# Nanobody mutations against an outer membrane protein of Catalinimonas alkaloidigena

Target, an outer membrane protein from Catalinimonas alkaloidigena: MAQTQGSTKPMKFGYTNVSYILSVMPESKQIESELGTYSRQLENQLKAKAEDFQSRVENYERGQTTMTAEARANTERELQQMQTQIQQFQQEAENNLQKKQMSLLEPVTEKISKAIRSVAEENGYTYIFNSDAGLGTTQILLHAPDEDNVTNLVLKKLGVQPPANATGASK

Starting nanobody, numbered sequentially along the chain: QVQLQESGGGLVQAGGSLRLSCAVSGITFSILELYWYRQAPGKQRELVAIISWLGLAKYADSAKGRFTISRDNTKNTVYLQMDNLKPEDTAVYYCNAEHLGLEYWGQGTQVTVSS

This is the structural model for those sequences.
């Protein structure tokens, strides 16, 4: 049996929950605040456009009986255009919120990814699994030993204190 | 256009569990903050739980330790897992979202807890 020329390093598996780590990062409150501020800016712009539109509709309704047919047609066309622009603004605002969300998440998810990589390299893990798909949507890991959970190692690498220790109901 | 549709209510004995679901359509789910409210007969609607788009949960005192809010962005659904139910949890439960100054409400689902 001299055929074993070297040893193979046994595989070492770890797991963590990325959505949980993200939720306890100090950046999470900042990200929520920044998105909320941006959302309120868009909301205020939309409200201003809707109020301007309503005011013009009311002015038109008060004055239309003294207008020429051509002036009424022009005004109605302008009002239709304003309504379309408001609808377009709503769609753009939704898209911009989604882009802003992705932009705010990218640095934090990269920071978490780097911390996981460092934990793996420093502790000899072959693989570190996320226990849920995406950001906490579907449980993937149905069973694993508690000692393979690297969440606290990752939080330590990130310099983050978990919230006051409650039950093991953390996600 | 925007719809919030609750399900999962029903009759359960005290100490039992229920899981409520709220499916959301017509709006981008991944950017929403989602709420569960409840309203018992003759009482004001009260907040039960909140979940942010990042998954950060907050609970009313009456729900802490017994209820768990969660979300599934791939199914556009928010959940309320209710454990150790008590007769005082009897209410209509509503899911709610606010987006760009507009509030959206579901029709509600009845939860009845018998002693």
């Amino acid at each position: 049996m001299a055929q074993t020329q070297g040893s193979t390093k046994p595989m070492k598996f770890g797991y963590t929950n990325v959505s949980y780590i993200l939720s306890v990062m100090p950046e999470s409150k900042q990200i929520e605040s920044e998105l909320g501020t941006y959302s309120r800016q868009l909301e205020n712009q939309l409200k201003a456009k809707a109020e301007d539109f309503q005011s013009r509709v009311e002015n038109y309704e008060r004055g239309q009986t003294t207008m020429t047919a051509e002036a009424r047609a022009n005004t109605e066309r302008e009002l239709q255009q304003m309504q379309t622009q408001i609808q377009q603004f709503q769609q753009e605002a939704e898209n911009n919120l989604q882009k802003k969300q992705m932009s705010l998440l990218e640095p934090v998810t990269e920071k978490i990814s780097k911390a996981i990589r460092s934990v793996a390299e420093e502790n000899g893990y072959t693989y570190i699994f996320n226990s849920d798909a995406g950001l906490g949507t579907t449980q993937i890991l149905l069973h694993a030993p508690d000692e393979d959970n690297v969440t606290n190692l990752v939080l330590k690498k990130l310099g983050v204190q978990p919230p006051a220790n409650a039950t093991g109901a953390s996600k | 256009q925007v719809q919030l549709q609750e399900s999962g209510g029903g009759l359960v004995q005290a100490g039992g569990s229920l899981r409520l679901s709220c499916a959301v359509s017509g709006i981008t789910f991944s950017i929403l903050e989602l709420y569960w409210y409840r309203q018992a007969p003759g009482k004001q609607r009260e907040l039960v739980a909140i979940i942010s788009w990042l998954g950060l949960a907050k609970y009313a005192d009456s729900a802490k330790g017994r209820f768990t809010i969660s979300r599934d962005n791939t199914k556009n659904t928010v959940y309320l897992q209710m454990d150790n139910l008590k007769p005082e949890d009897t209410a209509v439960y509503y899911c709610n979202a606010e987006h760009l100054g507009l509030e959206y409400w579901g029709q509600g689902t009845q939860v009845t807890v018998s002693s």

All structures and binding changes described here are computational predictions, not measurements.

## 1. L56R

L56R, in CDR2, increases predicted affinity over the starting nanobody and becomes the best design so far. Leu56 rests against target Ser23. Arg56 keeps that contact, extends along Lys29 and forms a salt bridge with Glu32. A polar group that reaches Glu32 probably outweighs the cost of placing a positive charge near Lys29.

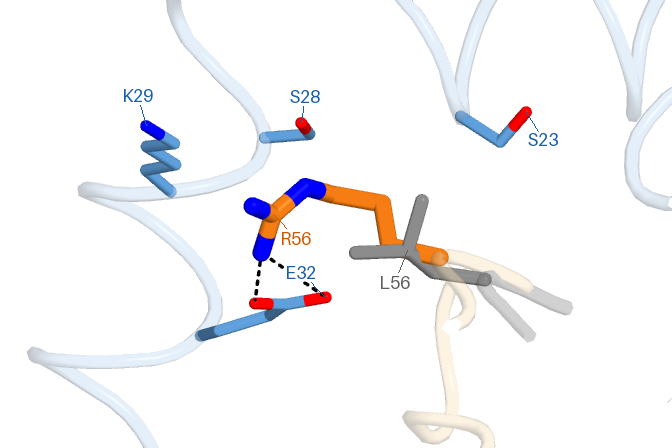
L56R beside target Ser23, Ser28, Lys29 and Glu32, with the old side chain in gray, the new one in orange and target residues in blue. Each close-up shows one of several predicted models, with close polar atoms joined by dashes; the text follows the consensus of the predictions, so the two can differ.

## 2. G55A

G55A is predicted to be harmless but brings no gain, so it is not kept. Gly55 in CDR2 only grazes target Ser23, and Ala55 has no consistent partner. The added methyl group appears to contribute nothing.

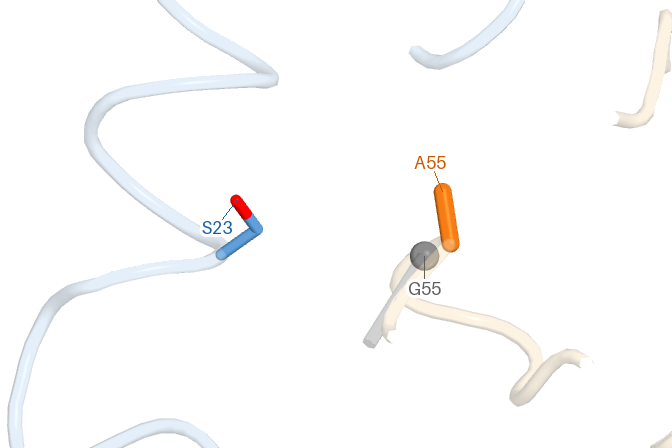
G55A near target Ser23.

## 3. S30L

S30L, in CDR1, ranks worse and is dropped. The backbone of Ser30 hydrogen-bonds to target Gln101. With leucine the nanobody shifts, and residue 30 instead makes a backbone hydrogen bond to Ser39 and leans on Arg40. Binder Thr28 loses target Glu94 and Gln98, and binder Ile31 loses Leu97. The new contacts seem a poor exchange for these.

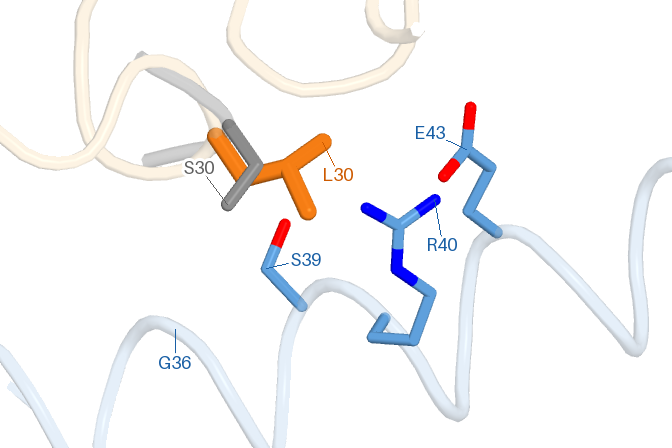
S30L with target Gly36, Ser39, Arg40 and Glu43, the old binder overlaid on the new pose.

## 4. W53L

W53L is predicted to be tolerated, with no advantage, and Trp53 stays. This CDR2 tryptophan spans target Ile31, Glu32, Leu35, Gln101 and Leu105, whereas leucine contacts only Glu32. Neighbors may compensate: binder Leu54 gives up Leu22 but gains Leu105 and a backbone hydrogen bond to Glu32, and binder Ile31 gains Glu94.

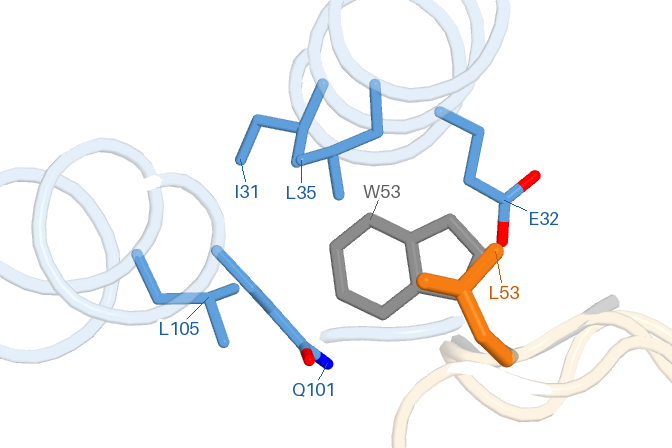
W53L among target Ile31, Glu32, Leu35, Gln101 and Leu105.

## 5. G101H

G101H is predicted to be highly damaging and is discarded. Gly101 in CDR3 brushes target Glu43, and with histidine the complex cannot be modelled reliably. The loop may need glycine's small size or flexibility, but no contacts are available to confirm this.

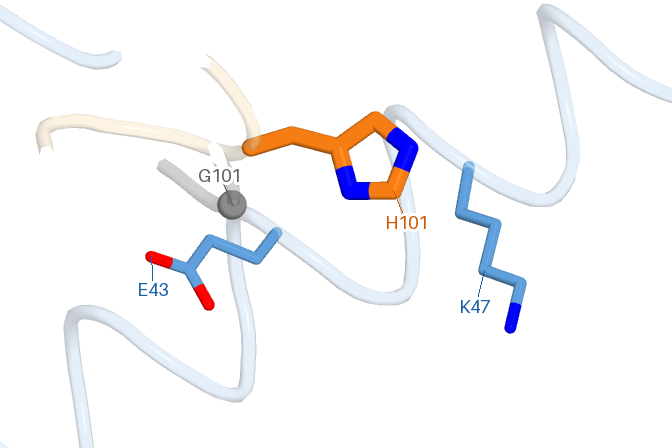
G101H near target Glu43 and Lys47.

## 6. R56N

With R56N, predicted affinity decreases, so Arg56 is retained. Asparagine still hydrogen-bonds to target Glu32, but it loses the salt bridge and the contacts with Ser23 and Lys29. Binder Leu54 also loses target Ile31. Bonding to Glu32 is apparently less useful when the side chain does not also cover the surrounding helical surface.

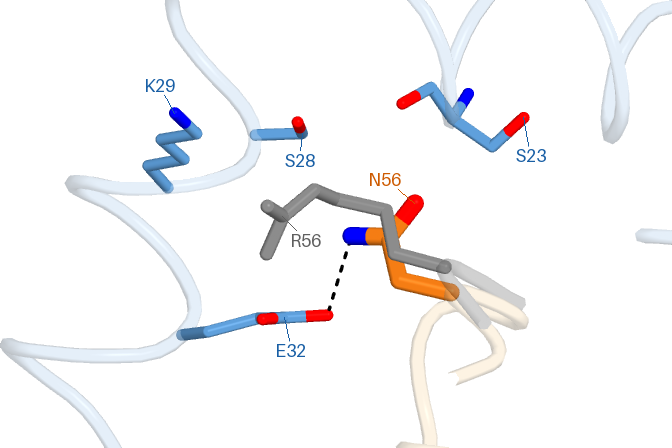
R56N with target Ser23, Ser28, Lys29 and Glu32.

## 7. W53L + R56H

W53L + R56H ranks far worse, and neither mutation is kept. The design replaces both the ring over target Leu35 and Leu105 and the salt bridge to Glu32, and it yields no dependable binding arrangement. W53L alone is tolerated, so the damage could come from histidine or from changing both CDR2 positions at once.

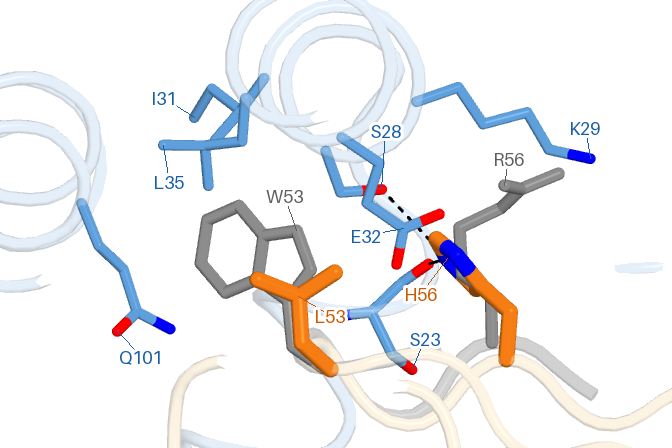
W53L + R56H with target Ser23, Ser28, Lys29, Ile31, Glu32, Leu35 and Gln101.

## 8. I31S

I31S, in CDR1, is predicted to be helpful and joins L56R in the best design so far. Binder Ile31 lies against target Leu97 and Gln98, while serine hydrogen-bonds to Gln101. The nanobody moves: Thr28 releases Glu94 and Gln98, and Ser30 releases Gln101. In exchange, framework Asn73 meets Thr137 in a target loop, and Thr74 forms a backbone-to-backbone hydrogen bond with Gly136. The benefit may come from this repositioning as much as from the new hydroxyl.

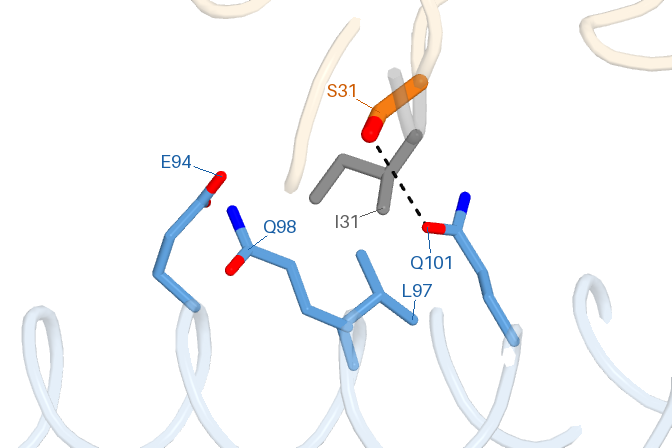
I31S near target Glu94, Leu97, Gln98 and Gln101.

## 9. R56S + Y59P

Predicted affinity decreases sharply with R56S + Y59P, and the design is set aside. In CDR2, Arg56 now lies along target Ser28, Lys29 and Glu32 with its salt bridge intact, whereas serine scarcely reaches Glu32. Tyr59 has only a glancing contact with target Asn165, and proline has no steady one. Losing arginine's contacts is a plausible cause, but proline could also distort the binder's backbone.

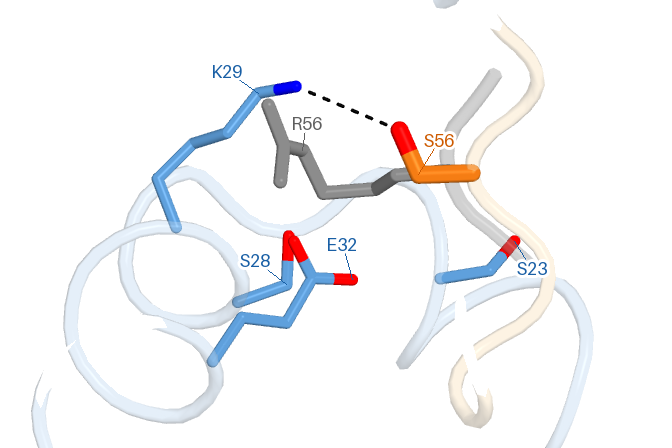
R56S beside target Ser23, Ser28, Lys29 and Glu32.

## 10. S30F + L100F + L102I

S30F + L100F + L102I is predicted to be very harmful and is not carried forward. Beforehand, CDR3 Leu100 sits against target Leu42 and Glu94, while Ser30 and Leu102 just skim Thr137 and Gln90, respectively. Afterward the nanobody's placement is uncertain. The added aromatic rings may crowd the interface, though no single mutation can be blamed.

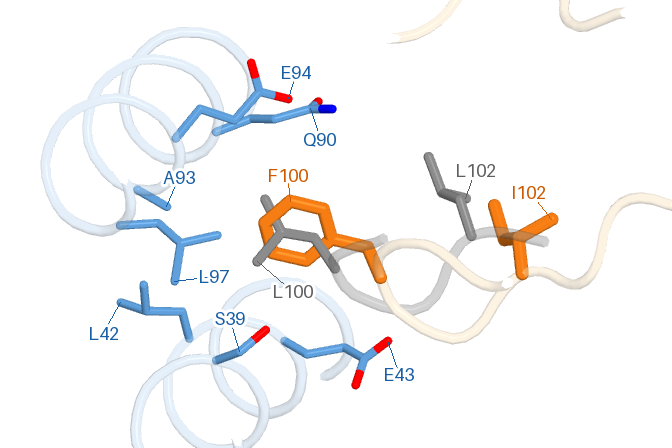
L100F + L102I with target Ser39, Leu42, Glu43, Gln90, Ala93, Glu94 and Leu97.

## 11. S52A

S52A, in CDR2, ranks much worse, and Ser52 stays. Alanine still touches target Glu32 but lacks the hydroxyl that hydrogen-bonds to it. Binder Trp53 and Leu54 gain contacts with Glu32, and Leu54 also reaches Leu105, without offsetting the loss. This suggests that a glutamate enclosed by CDR2 needs the polar partner that serine supplies.

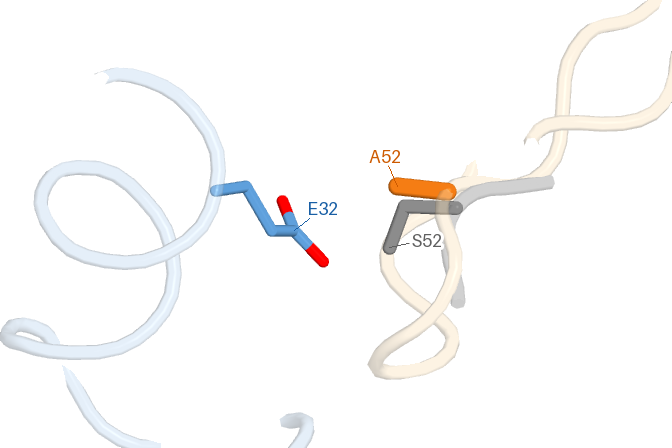
S52A beside target Glu32.

## 12. L54K + L100G

L54K + L100G causes a large decrease in predicted affinity and is rejected. Binder Leu54 contacts target Ser28, Ile31 and Glu32, and Leu100 contacts Leu42 and Glu94. The mutant has no trustworthy modelled position. A charge near target Ile31 and the removal of the side chain beside Leu42 could each weaken hydrophobic packing, but their effects are not separated.

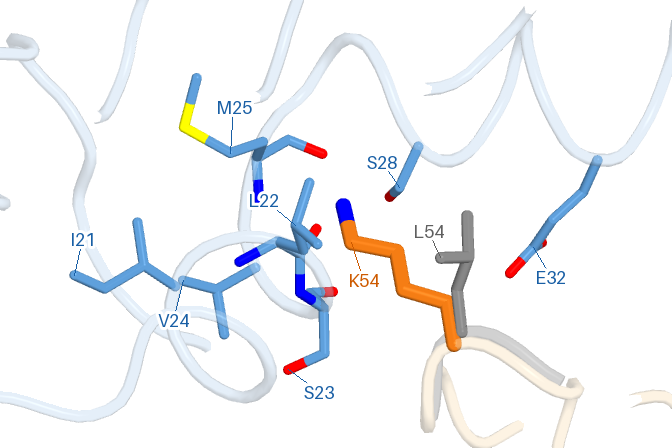
L54K with target Ile21, Leu22, Ser23, Val24, Met25, Ser28 and Glu32, the variant overlaid on the earlier design's pose.

## 13. S30D + R56H

S30D + R56H is predicted to be advantageous and, with Ser31 retained, becomes the best design so far. Asp30 turns a marginal contact with target Thr137 into a hydrogen bond. His56 gives up the salt bridge but hydrogen-bonds to Ser28, Glu32 and the backbone of Ser23. It still lies against Ser28, Lys29 and Glu32, without arginine's like-charge pairing with Lys29. Binder Trp53 gains Glu32 and Leu100 gains Leu97, while Ser52, Leu54 and Asn73 lose some packing.

Either mutation could drive the gain. The contrast with design 7 suggests that the value of His56 depends on the residues around it.

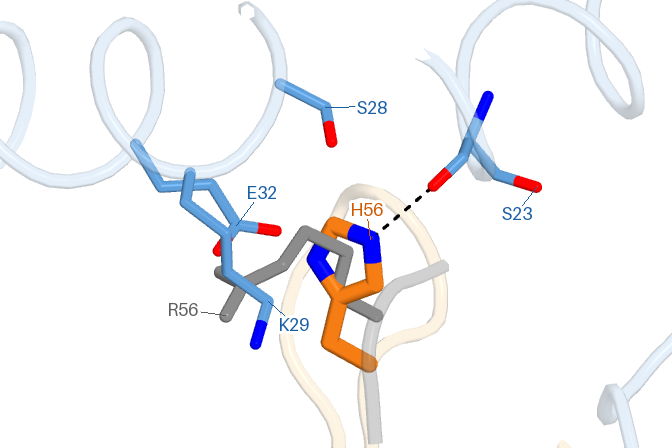
R56H with target Ser23, Ser28, Lys29 and Glu32.

## 14. G55P

G55P ranks far worse and is abandoned. Gly55 has no regular target contact, and proline only grazes Ser23. Binder His56 gains packing with Ser23, but Asp30 loses its hydrogen bond to Thr137, and Leu100 loses Ala93 and Leu97. Since alanine is tolerated here in design 2, proline's rigid backbone is the likely problem, with effects reaching beyond CDR2.

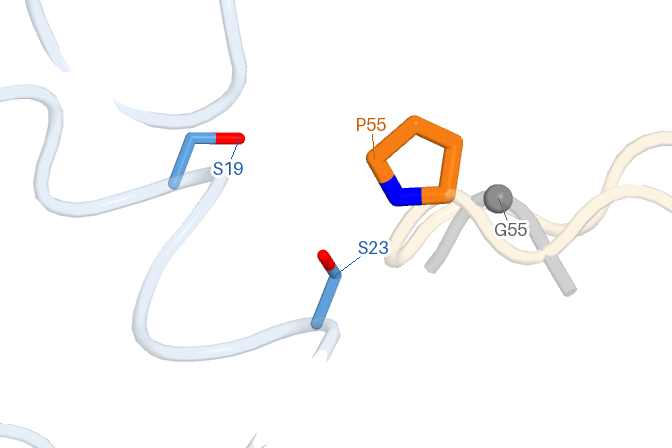
G55P near target Ser19 and Ser23.

## 15. F29S + D30S + W53L

F29S + D30S + W53L is predicted to be strongly damaging, leaving design 13 as the best design so far. CDR1 residue 29 has no steady target contact before or after, and Ser30 loses the hydrogen bond to Thr137. Trp53 covers target Ile31, Glu32, Leu35, Gln101, Leu105 and Leu135, of which leucine keeps only Leu35.

Binder Leu54 trades Leu22 for Ile31, Leu105 and a backbone bond to Glu32. However, His56 loses packing with Glu32, and Asn73 loses its bond to the Leu135 backbone. These combined losses plausibly explain the result.

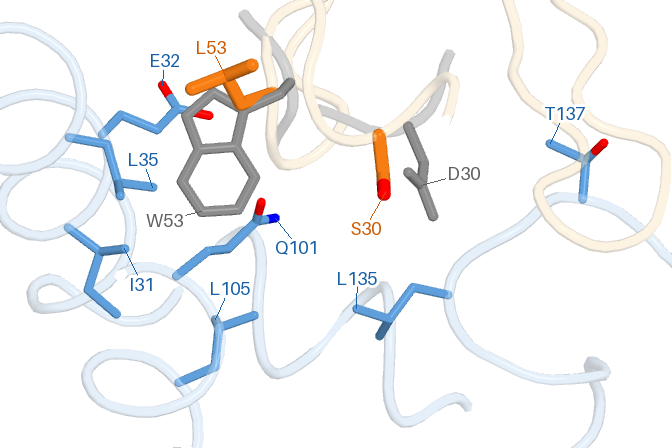
D30S + W53L with target Ile31, Glu32, Leu35, Gln101, Leu105, Leu135 and Thr137.

## 16. F29S + D30S + S31I

With F29S + D30S + S31I, predicted affinity increases, and this becomes the best design so far. Positions 30 and 31 return to their starting residues, and the nanobody shifts. Where Phe29 had no stable contact, Ser29 hydrogen-bonds to target Glu94 through both backbone and side chain and nestles against Leu97 and Gln98. Binder Thr28 also bonds to Glu94, and Ile27 rests against it.

Residue 30 exchanges its bond to Thr137 for a backbone bond to Gln101, while residue 31 goes from grazing Gln101 to having no steady partner. Trp53 loses Leu135, Leu54 loses Leu22 and His56 loses packing with Glu32. The polar network around Glu94 probably outweighs these losses. Design 15 shares F29S + D30S without forming this network, so Ile31, Trp53 or both may be needed to support it.

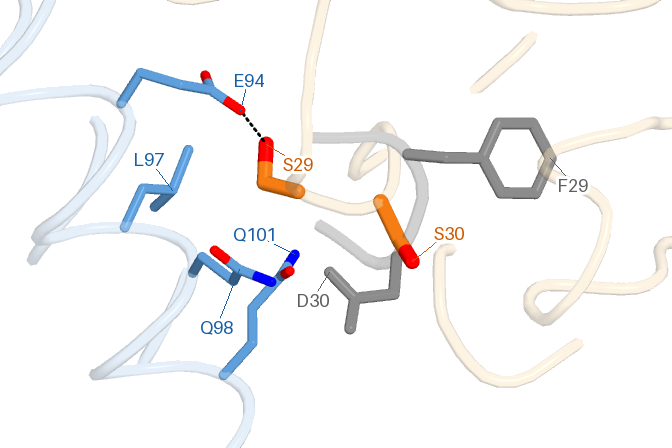
F29S + D30S with target Glu94, Leu97, Gln98 and Gln101, the old binder overlaid on the new pose.

## 17. L54Y + L100M

L54Y + L100M ranks much worse and is not adopted. Binder Leu54 fits against target Ser28, Ile31, Glu32 and Leu105 and bonds to Glu32 through its backbone, while Leu100 meets Leu42. No convincing complex emerges for the mutant. As in design 12, both leucines change together, so either site could be responsible.

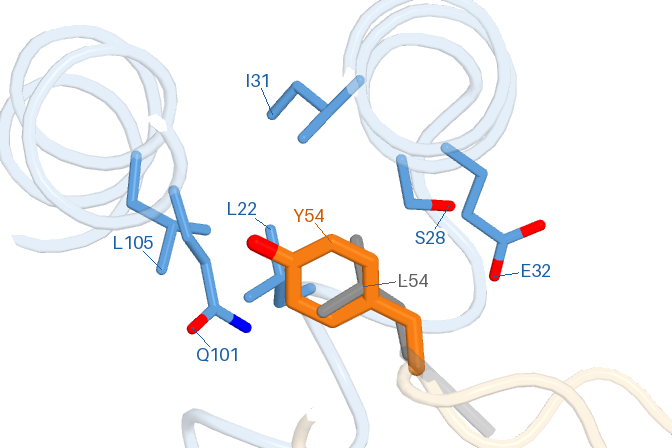
L54Y with target Leu22, Ser28, Ile31, Glu32, Gln101 and Leu105.

## Final design and target preferences

Design 16 is the best overall. It ranks far better than the starting nanobody, has a confidently predicted interface and differs from the start only by F29S + L56H.

Final sequence: QVQLQESGGGLVQAGGSLRLSCAVSGITSSILELYWYRQAPGKQRELVAIISWLGHAKYADSAKGRFTISRDNTKNTVYLQMDNLKPEDTAVYYCNAEHLGLEYWGQGTQVTVSS

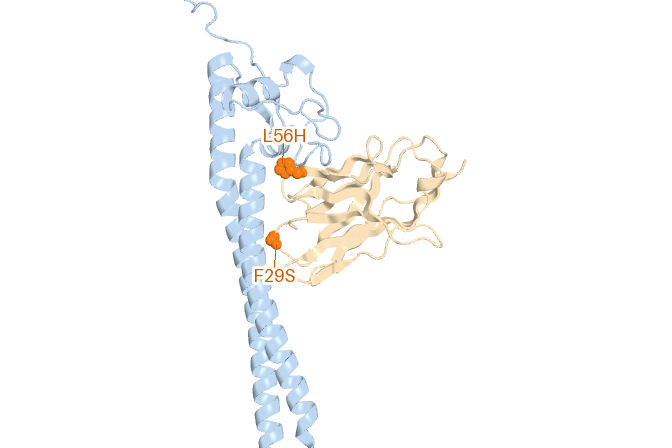
The final complex, with the target in pale blue, the binder in pale orange and side chains that differ from the start as orange spheres.

The predictions favor hydrogen-bonding partners for the target's helical glutamates, Glu32 and Glu94. Glu32 is served by the binder's Ser52 hydroxyl, His56 and the backbones of Trp53 and Leu54. Position 56 favors a polar side chain large enough to cover target Ser28 and Lys29 as well, such as arginine or, in a suitable background, histidine. Glu94 is served by small hydroxyl residues at binder positions 28 and 29 and by CDR3 His99.

Hydrophobic contacts accompany these bonds. Binder Trp53 and Leu54 cover the patch formed by target Ile31, Leu35 and Leu105, and Leu100 meets Leu42. Framework Asp72, Lys75 and Tyr79 add contacts with the target loop from Ala133 to Thr138.

The predictions argue against removing the Ser52 hydroxyl, placing proline at 55 or histidine at 101, and putting bulky hydrophobic residues at 30 or small residues at 56. They also disfavor replacing Leu54 and Leu100 together. Leucine at 53 is tolerated alone but ranks far worse in both combinations tried, so the predictions favor keeping tryptophan there.